The target is a TetR-like C-terminal domain-containing protein from Staphylococcus, and the binder is a helical miniprotein of 94 residues. Every structure and every effect on binding described here is predicted by computation, not measured.

Target sequence: MAKSEDNEKALREILYVIDDQYTILKTLFKRSYLNIVKQTLSKKMRDNMNQENNEITIQFLSSAVVGIIVWWIEASKPCDIDTLTTELSVLLEPHSKHL

Starting binder: GESLAEIFEEKLEKFESLIDEAIEAEEGDDEDEIEAEVRRVLTSAKPFLSELRDYLLDSDDDDDDEEKEEVVEIAAEFLADIIFFLLMLFAKNN

A model of the two together, with the target as the first chain:
Amino acid sequence: MAKSEDNEKALREILYVIDDQYTILKTLFKRSYLNIVKQTLSKKMRDNMNQENNEITIQFLSSAVVGIIVWWIEASKPCDIDTLTTELSVLLEPHSKHL
Amino acid sequence: GESLAEIFEEKLEKFESLIDEAIEAEEGDDEDEIEAEVRRVLTSAKPFLSELRDYLLDSDDDDDDEEKEEVVEIAAEFLADIIFFLLMLFAKNN
Repeated sequence: MAKSEDNEKALREILYVIDDQYTILKTLFKRSYLNIVKQTLSKKMRDNMNQENNEITIQFLSSAVVGIIVWWIEASKPCDIDTLTTELSVLLEPHSKHL
Repeated sequence: GESLAEIFEEKLEKFESLIDEAIEAEEGDDEDEIEAEVRRVLTSAKPFLSELRDYLLDSDDDDDDEEKEEVVEIAAEFLADIIFFLLMLFAKNN
């Protein structure tokens, strides 16, 4: 429970950073550089995370998180940060042991 | 003498070092140190994003498309670093 609340706090802080720079991120995503973001994230996960993770898990997690953040930005924030934080935490919780 | 892309790359490397330090603090159990290191990463991210935004939106160096594309790749890598940091914090706190 305490770690789950700490994870949600950290996720909220990161989402605030993303939200503060909303305009530039929306511009960058319209220029179609999302594959670079995903490929770089996948490489960092592969290089820095538990060697027991297989490539399918890395691709799933990197694609899902990038996809949700991109959707949130491109749809002009269709839900508030508190909702996004809570729902992302729920989705990520079952996969935390793979990280 | 360094190009603007090289300057941004050096700033990205420094940001990545802050992430490494925060991940190392997470391996310990000092909650105050962990919070301080996470705050350093987050506080550092906003000014860097603002510099990247100012360059990319103003594009006053449009005659050098190759350097602009390098800066765009740096911005994409920076975003990936932020998301990676989030995932690492989530994993370490579970």

The site is mostly helical. It combines hydrophobic target residues, such as I14, V37, L41, M45, V65 and L92, with charged ones, such as E13, D20 and K44. Substitutions are always in the binder, and each mutant is built from and compared with the incumbent, the best design so far.

## Mutant 1: the end of helix 3

What does F84Y/L86M/F90K/N93S do? Binder F84 lies against target L41, K44, M45, N48 and M49, L86 against L11 and I14, and F90 against N7, S89, L92, E93 and S96. In the following loop, N93 hydrogen-bonds to target N7.

Result: Predicted affinity is about level, and the starting design stays. Y84 keeps all its partners but target M49, while M86 and S93 preserve theirs. K90 retains target S89 and L92, so lysine's long hydrocarbon stem may partly stand in for the ring.

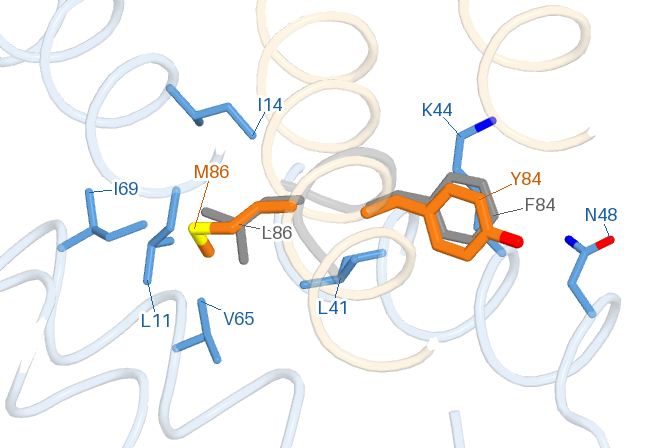
F84Y and L86M near target L11, I14, L41 and K44, with old side chains gray, new ones orange and target residues blue. Each close-up shows one of several predicted models, with close polar atoms joined by dashes; the text counts only contacts that most of the models share.

## Mutant 2: neighboring leucines

How does L56F/L57G fare, given that neither helix 2 leucine has a lasting contact with the target?

Result: It ranks lower. F56 reaches target I24 and T27, but binder R53 loses its hold on I24. The ring may simply displace an existing contact, and glycine may loosen the helix.

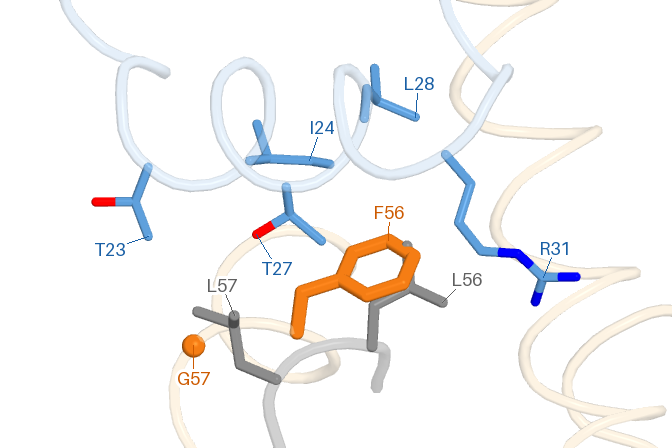
L56F and L57G near target I24, T27 and L28.

## Mutant 3: a tyrosine and three valines

What follows from L42Y/L49V/A75V/L79V? On helix 2, L42 meets target E13 and I14, and L49 meets Q21. On helix 3, A75 grazes target L28, while L79 rests on L25 and V37.

Result: The mutant is a poorer predicted binder. Y42 trades its partners for target V17 and a hydrogen bond to D20. V75 reaches target I24, and the other valines keep the leucines' contacts. Leaving I14 may be costly, as may valine's modest helix propensity.

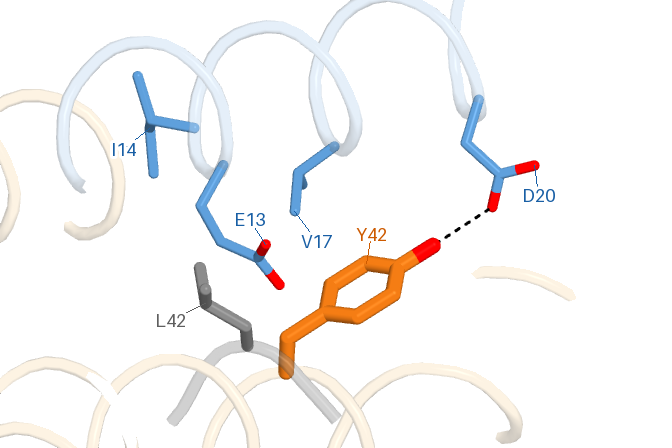
L42Y among target E13, I14, V17 and D20.

## Mutant 4: trimming and a charge reversal

What about L57G/E77K/I83V/L89A? Binder L57 has no stable partner, E77 touches target T40, I83 sits against L41, V65 and I69, and L89 brushes N7, A10 and I14.

Result: The ranking hardly moves, so the incumbent stands. V83 keeps target L41 and V65 without I69, while K77 and A89 make only faint contact. L57G is tolerated here, which points tentatively to L56F as the trouble in mutant 2.

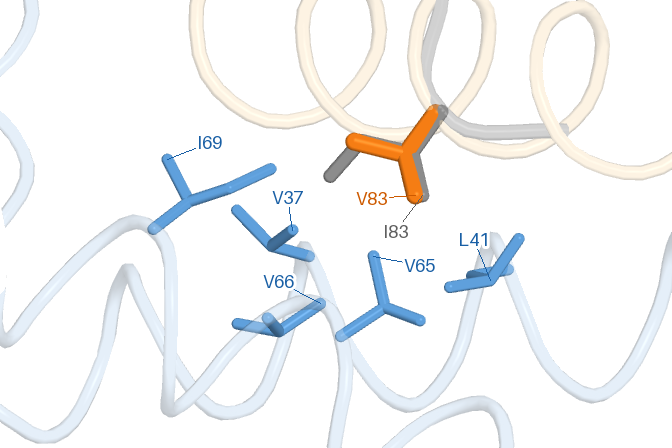
I83V beside target L41, V65 and I69.

## Mutant 5: across the three helices

How does L12K/S50N/L89I/A91L compare? Binder L12 makes no regular target contact, S50 hydrogen-bonds to target Q21, L89 skims N7, A10 and I14, and A91 touches L99.

Result: Predicted affinity rises, and all four substitutions enter the new incumbent. L91 spreads across target L92, H95, S96 and L99, whereas K12, N50 and I89 touch little or nothing. Filling that largely hydrophobic patch is the likeliest gain, though it is not tested alone.

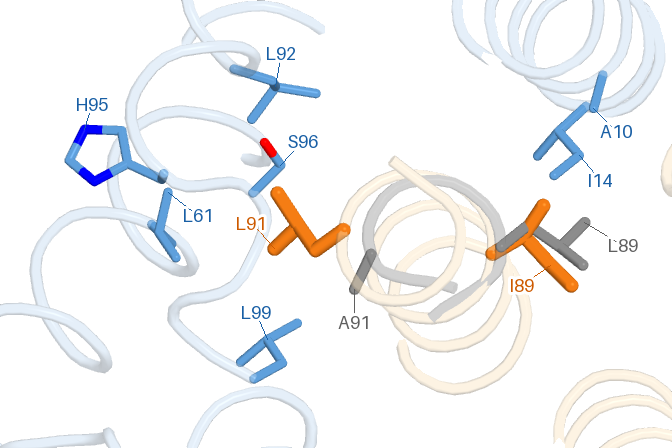
A91L and L89I with target A10, L92, H95, S96 and L99.

## Mutant 6: helix 3 and the loops

What is the effect of E27R/D81S/I83L/N93S? Binder E27 has no settled partner, D81 forms a salt bridge with target K44, I83 contacts L41, V65 and I69, and N93 lightly touches K3 and N7.

Result: The set is predicted to strengthen binding and is carried forward whole. S81 gives up the salt bridge, L83 keeps target L41 and V65, and R27 finds no partner. S93 hydrogen-bonds to target N7, and binder N94 to target S96. These bonds, or leucine's suitability for a helix, could explain the gain.

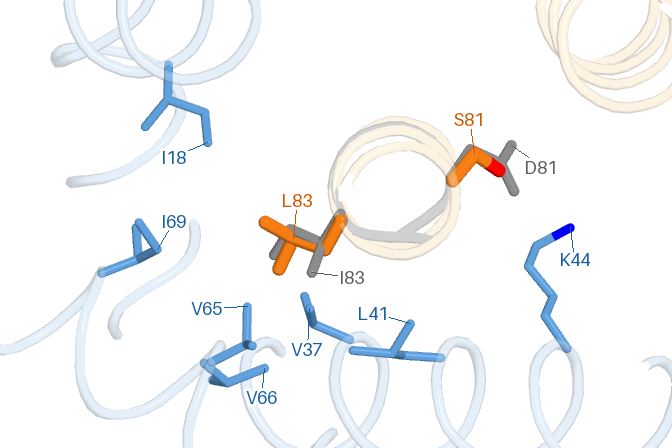
I83L and D81S near target L41, K44, V65 and I69.

## Mutant 7: polar replacements

What happens with E16Q/A76S/F84K/I89E? On helix 1, E16 pairs with target K44. On helix 3, A76 meets target L28 and I36, F84 covers K44, M45 and N48, and I89 touches N7 and A10.

Result: It ranks far lower, and no reliable bound arrangement emerges. There are no new contacts to interpret, but making three nonpolar contact residues polar or charged plausibly removes much of the hydrophobic burial.

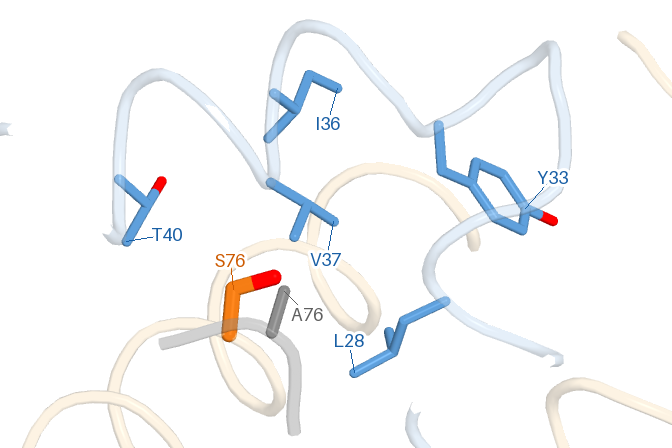
A76S near target L28, Y33 and I36.

## Mutant 8: two phenylalanines

How does F84T/F90V perform? Binder F84 lies over target K44, M45 and N48, and F90 over N7, L11, S89 and L92.

Result: Predicted affinity falls sharply. T84 reaches only target K44, and V90 only L11 and L92. Short, branched side chains apparently cannot span the surfaces that the rings cover, though the loss cannot be divided between them.

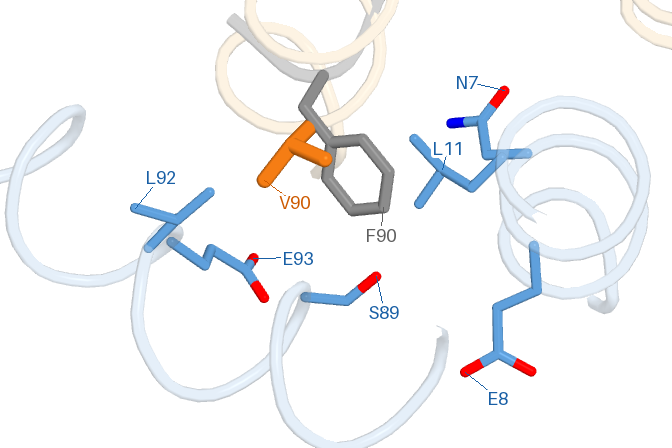
F90V near target N7, L11, S89 and L92.

## Mutant 9: a shorter acid and a ring

What comes of E73D/L86F on helix 3, where E73 leans on target I36 and L86 on target L11 and I14?

Result: The pair is predicted to weaken binding. D73 only grazes target Y33 and I36. F86 adds target L15 and L88, but binder F90 loses target N7 and the bond from N94 to target S96 disappears. The bulkier ring may unsettle its neighbors, and aspartate suits helices less than glutamate does.

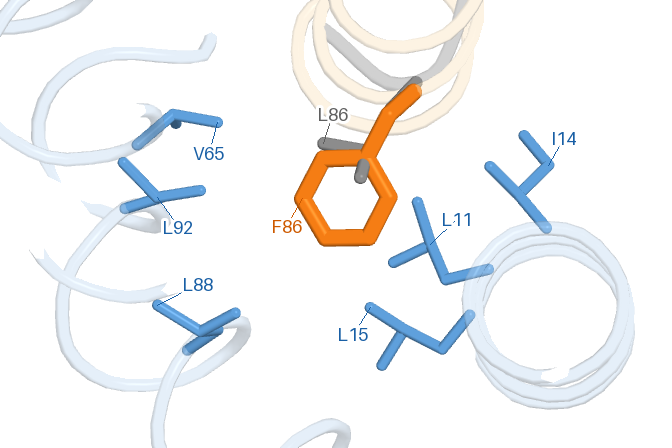
L86F among target L11, I14, L15 and L88.

## Mutant 10: the leucines of helix 3

What does E16D/L83Y/L87Q/L91M change? Binder E16 has its salt bridge to target K44. L83 contacts target L41 and V65, L87 contacts those along with M45 and L92, and L91 meets H95 and L99.

Result: This is a much poorer predicted binder, and it sits differently on the target. Y83 moves to target I14, M91 to N7, A10 and L99, and Q87 barely reaches N48 and L99. D16 loses the salt bridge. Polar groups at 83 and 87 probably fit badly in the hydrophobic patch.

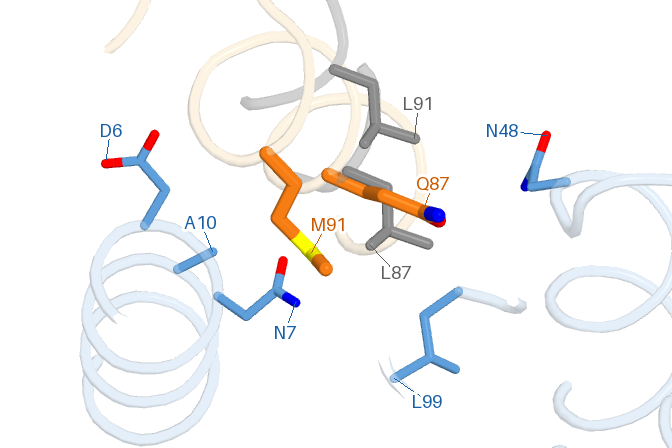
L91M and L87Q near target N7, A10, N48 and L99, with the old binder overlaid on the new pose.

## Mutant 11: charges and a ring

Where does R39N/K46E/E77M/F85A land? Binder R39 forms a salt bridge with target E13, and K46 currently has no firm partner. E77 brushes target I36 and T40, and F85 brushes I14.

Result: It lands far lower in the ranking. N39 loses the salt bridge, E46 remains unpaired, A85 still grazes target I14, and M77 settles on T40. Removing positive charge opposite target E13 and D20 is a likely cost, and losing the ring may also weaken the binder's fold.

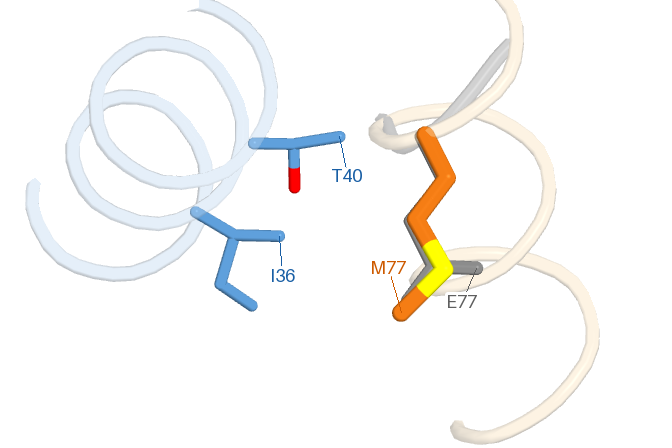
E77M beside target I36 and T40.

## Mutant 12: positions 31 and 84

What does E31D/F84G bring? On helix 2, E31 touches target A2, K3 and the like-charged D6, and hydrogen-bonds to the K3 backbone. Binder F84 covers target K44, M45 and N48.

Result: Predicted affinity drops steeply. D31 loses contact, G84 scarcely touches target L41 and K44, and binder E16 no longer pairs with K44. Together with mutants 7 and 8, this suggests that position 84 needs a large aromatic side chain, although it never changes alone.

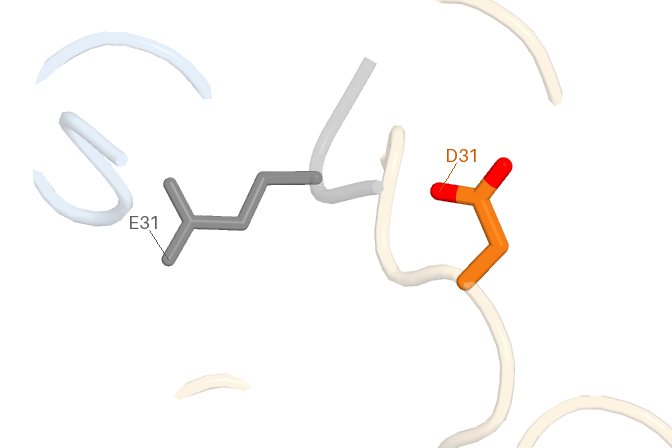
E31D, with the old binder overlaid on the new pose and no target residue close enough to show.

## Mutant 13: methionine and histidine

How does E16M/F90H rank? Binder E16 is paired with target K44, and F90 rests on target N7, L11, S89 and L92.

Result: It ranks below the incumbent. M16 cannot form the salt bridge. H90 hydrogen-bonds to target S89 and keeps L92, but leaves N7 and L11. Since lysine at 90 is tolerated in mutant 1 with similar partners, the lost charge pair may be at least partly responsible.

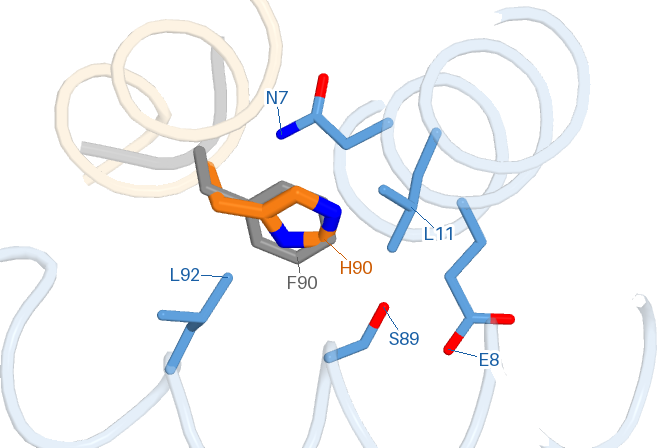
F90H near target N7, L11, S89 and L92.

## Mutant 14: smaller side chains

What happens with V72A/A80G on helix 3? V72 contacts target T27 and Y33, while A80 faces target V37, T40 and L41.

Result: The mutant is a better predicted binder and becomes the incumbent. A72 keeps target Y33, and G80 touches its partners only lightly. On helix 2, I34 and E35 gain backbone hydrogen bonds with target D6. Less bulk may let the binder seat differently, but the local contacts do not explain the gain.

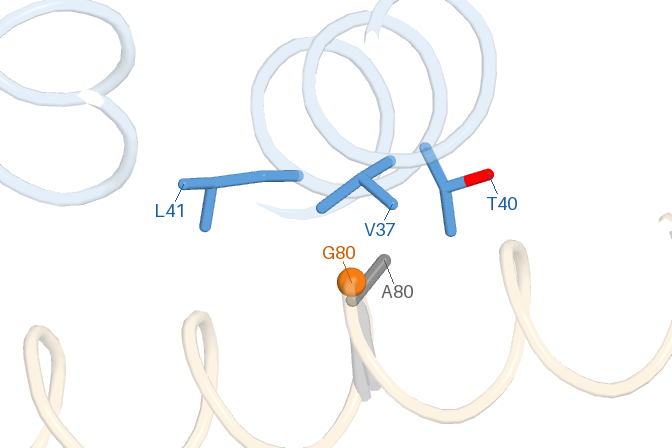
A80G opposite target V37, T40 and L41.

## Mutant 15: aromatics and a lysine

How does I34K/L42W/K46Y/S93W compare? Binder I34 contacts target A10 and D6, with a backbone hydrogen bond to the latter. L42 lies on target I14 and V17, K46 now pairs with D20, and S93 touches K3.

Result: Predicted affinity falls, and the binder shifts. K34, W42 and W93 hold no lasting contacts, while Y46 exchanges the salt bridge for target V17. As in mutant 3, a ring at 42 loses target I14, suggesting that leucine fits this spot better.

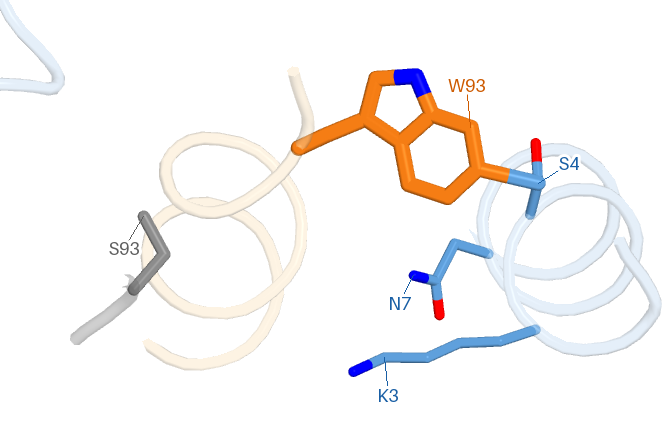
S93W near target K3, S4 and N7, with the old binder overlaid on the new pose.

## Mutant 16: nonpolar replacements

What is the outcome of E31L/R53M/E73I/I89M? Binder E31 now has no regular partner. R53 meets target I24, E73 meets Y33 and I36, and I89 meets N7 and A10.

Result: These substitutions are predicted to weaken binding greatly. L31 reaches target K3 and M53 adds Q21 and L28, but I73 loses Y33 and M89 loses A10. The backbone bonds to target D6 also vanish, so the added hydrophobic contact may come at the expense of overall seating.

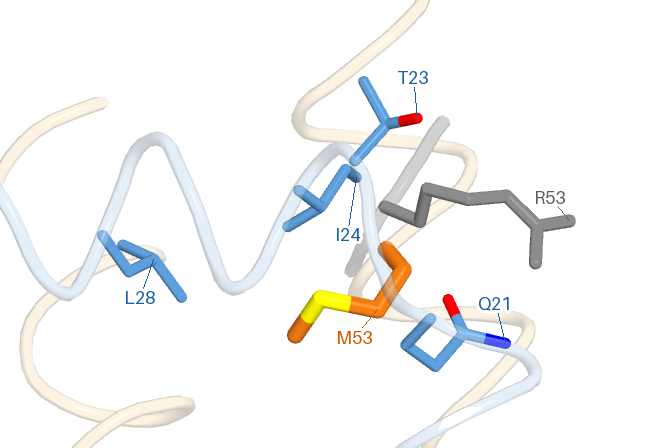
R53M with target Q21, I24 and L28.

## Mutant 17: three glutamates and a serine

How does E16Q/E31L/E77Y/S93Q fare? Binder E16 now only grazes target K44, E31 is unpaired, E77 skims I36 and T40, and S93 touches K3.

Result: It ranks far below the incumbent. Q16 has no partner, L31 and Q93 both meet target N7, and Y77 lies on T40 and K44. The backbone bonds to target D6 are again lost. E31L is shared with mutant 16 and may disturb that region, although neither mutant isolates it.

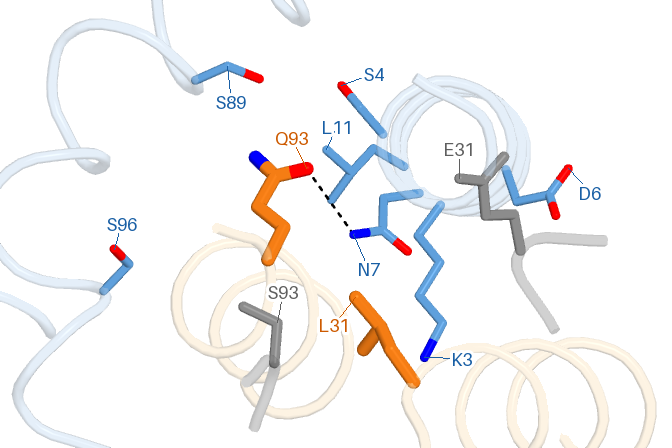
S93Q and E31L near target K3, D6 and N7.

## Mutant 18: moving an arginine

What does R39Y/E77Q/L87R/F90L do? Binder R39 pairs with target E13, and E77 brushes I36 and T40. L87 nestles among target L41, M45, L61, V65 and L92, while F90 covers N7, L11, S89 and L92.

Result: Predicted affinity is much lower, and the binder changes position. R87 leaves the hydrophobic pocket to hydrogen-bond with the backbone of target N48 and L99. L90 moves to target E13, Q77 touches T40, and Y39 has no partner. As with glutamine in mutant 10, the pocket seems to reject a polar side chain.

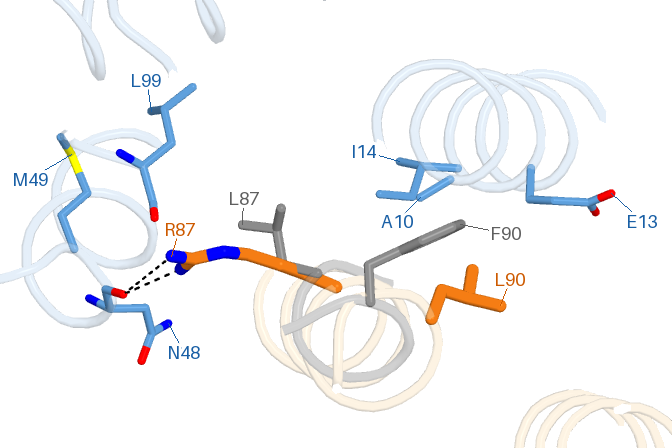
L87R and F90L near target E13, N48 and L99, with the old binder overlaid on the new pose.

## What this target wants

The best design is mutant 14, which carries L12K/E27R/S50N/V72A/A80G/D81S/I83L/L89I/A91L/N93S. It ranks far above the start, and its interface is predicted with confidence.

Final binder: GESLAEIFEEKKEKFESLIDEAIEAERGDDEDEIEAEVRRVLTSAKPFLNELRDYLLDSDDDDDDEEKEEVAEIAAEFLGSILFFLLMIFLKSN

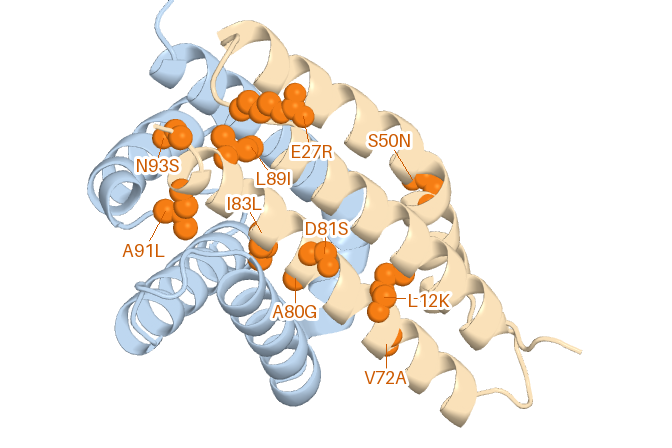
The whole final complex, with the target pale blue, the binder pale orange and side chains that differ from the start as orange spheres.

The predictions favor a hydrophobic face on binder helix 3. Aliphatic residues at 83 and 87 fill the patch around target L41 and V65, with L86 on target L11 and I14, and L91 near target H95 and L99. Position 84 appears to need an aromatic ring over target K44, M45 and N48. Phenylalanine also suits 90, though lysine is tolerated in one combination. Small residues are favored at 72, 76 and 80, facing target Y33, I36 and V37.

On helix 2, the predictions favor leucine at 42 against target I14 and V17, positive charges at 39 and 46 opposite target E13 and D20, and a seating that preserves the backbone bonds to target D6. They disfavor polar residues at 87, small or charged ones at 84, and larger rings at 42, 83 and 86. Replacing binder E16 or E31 also accompanies a lower rank each time. Because substitutions always come in groups, these preferences are inferences, best supported where several mutants agree.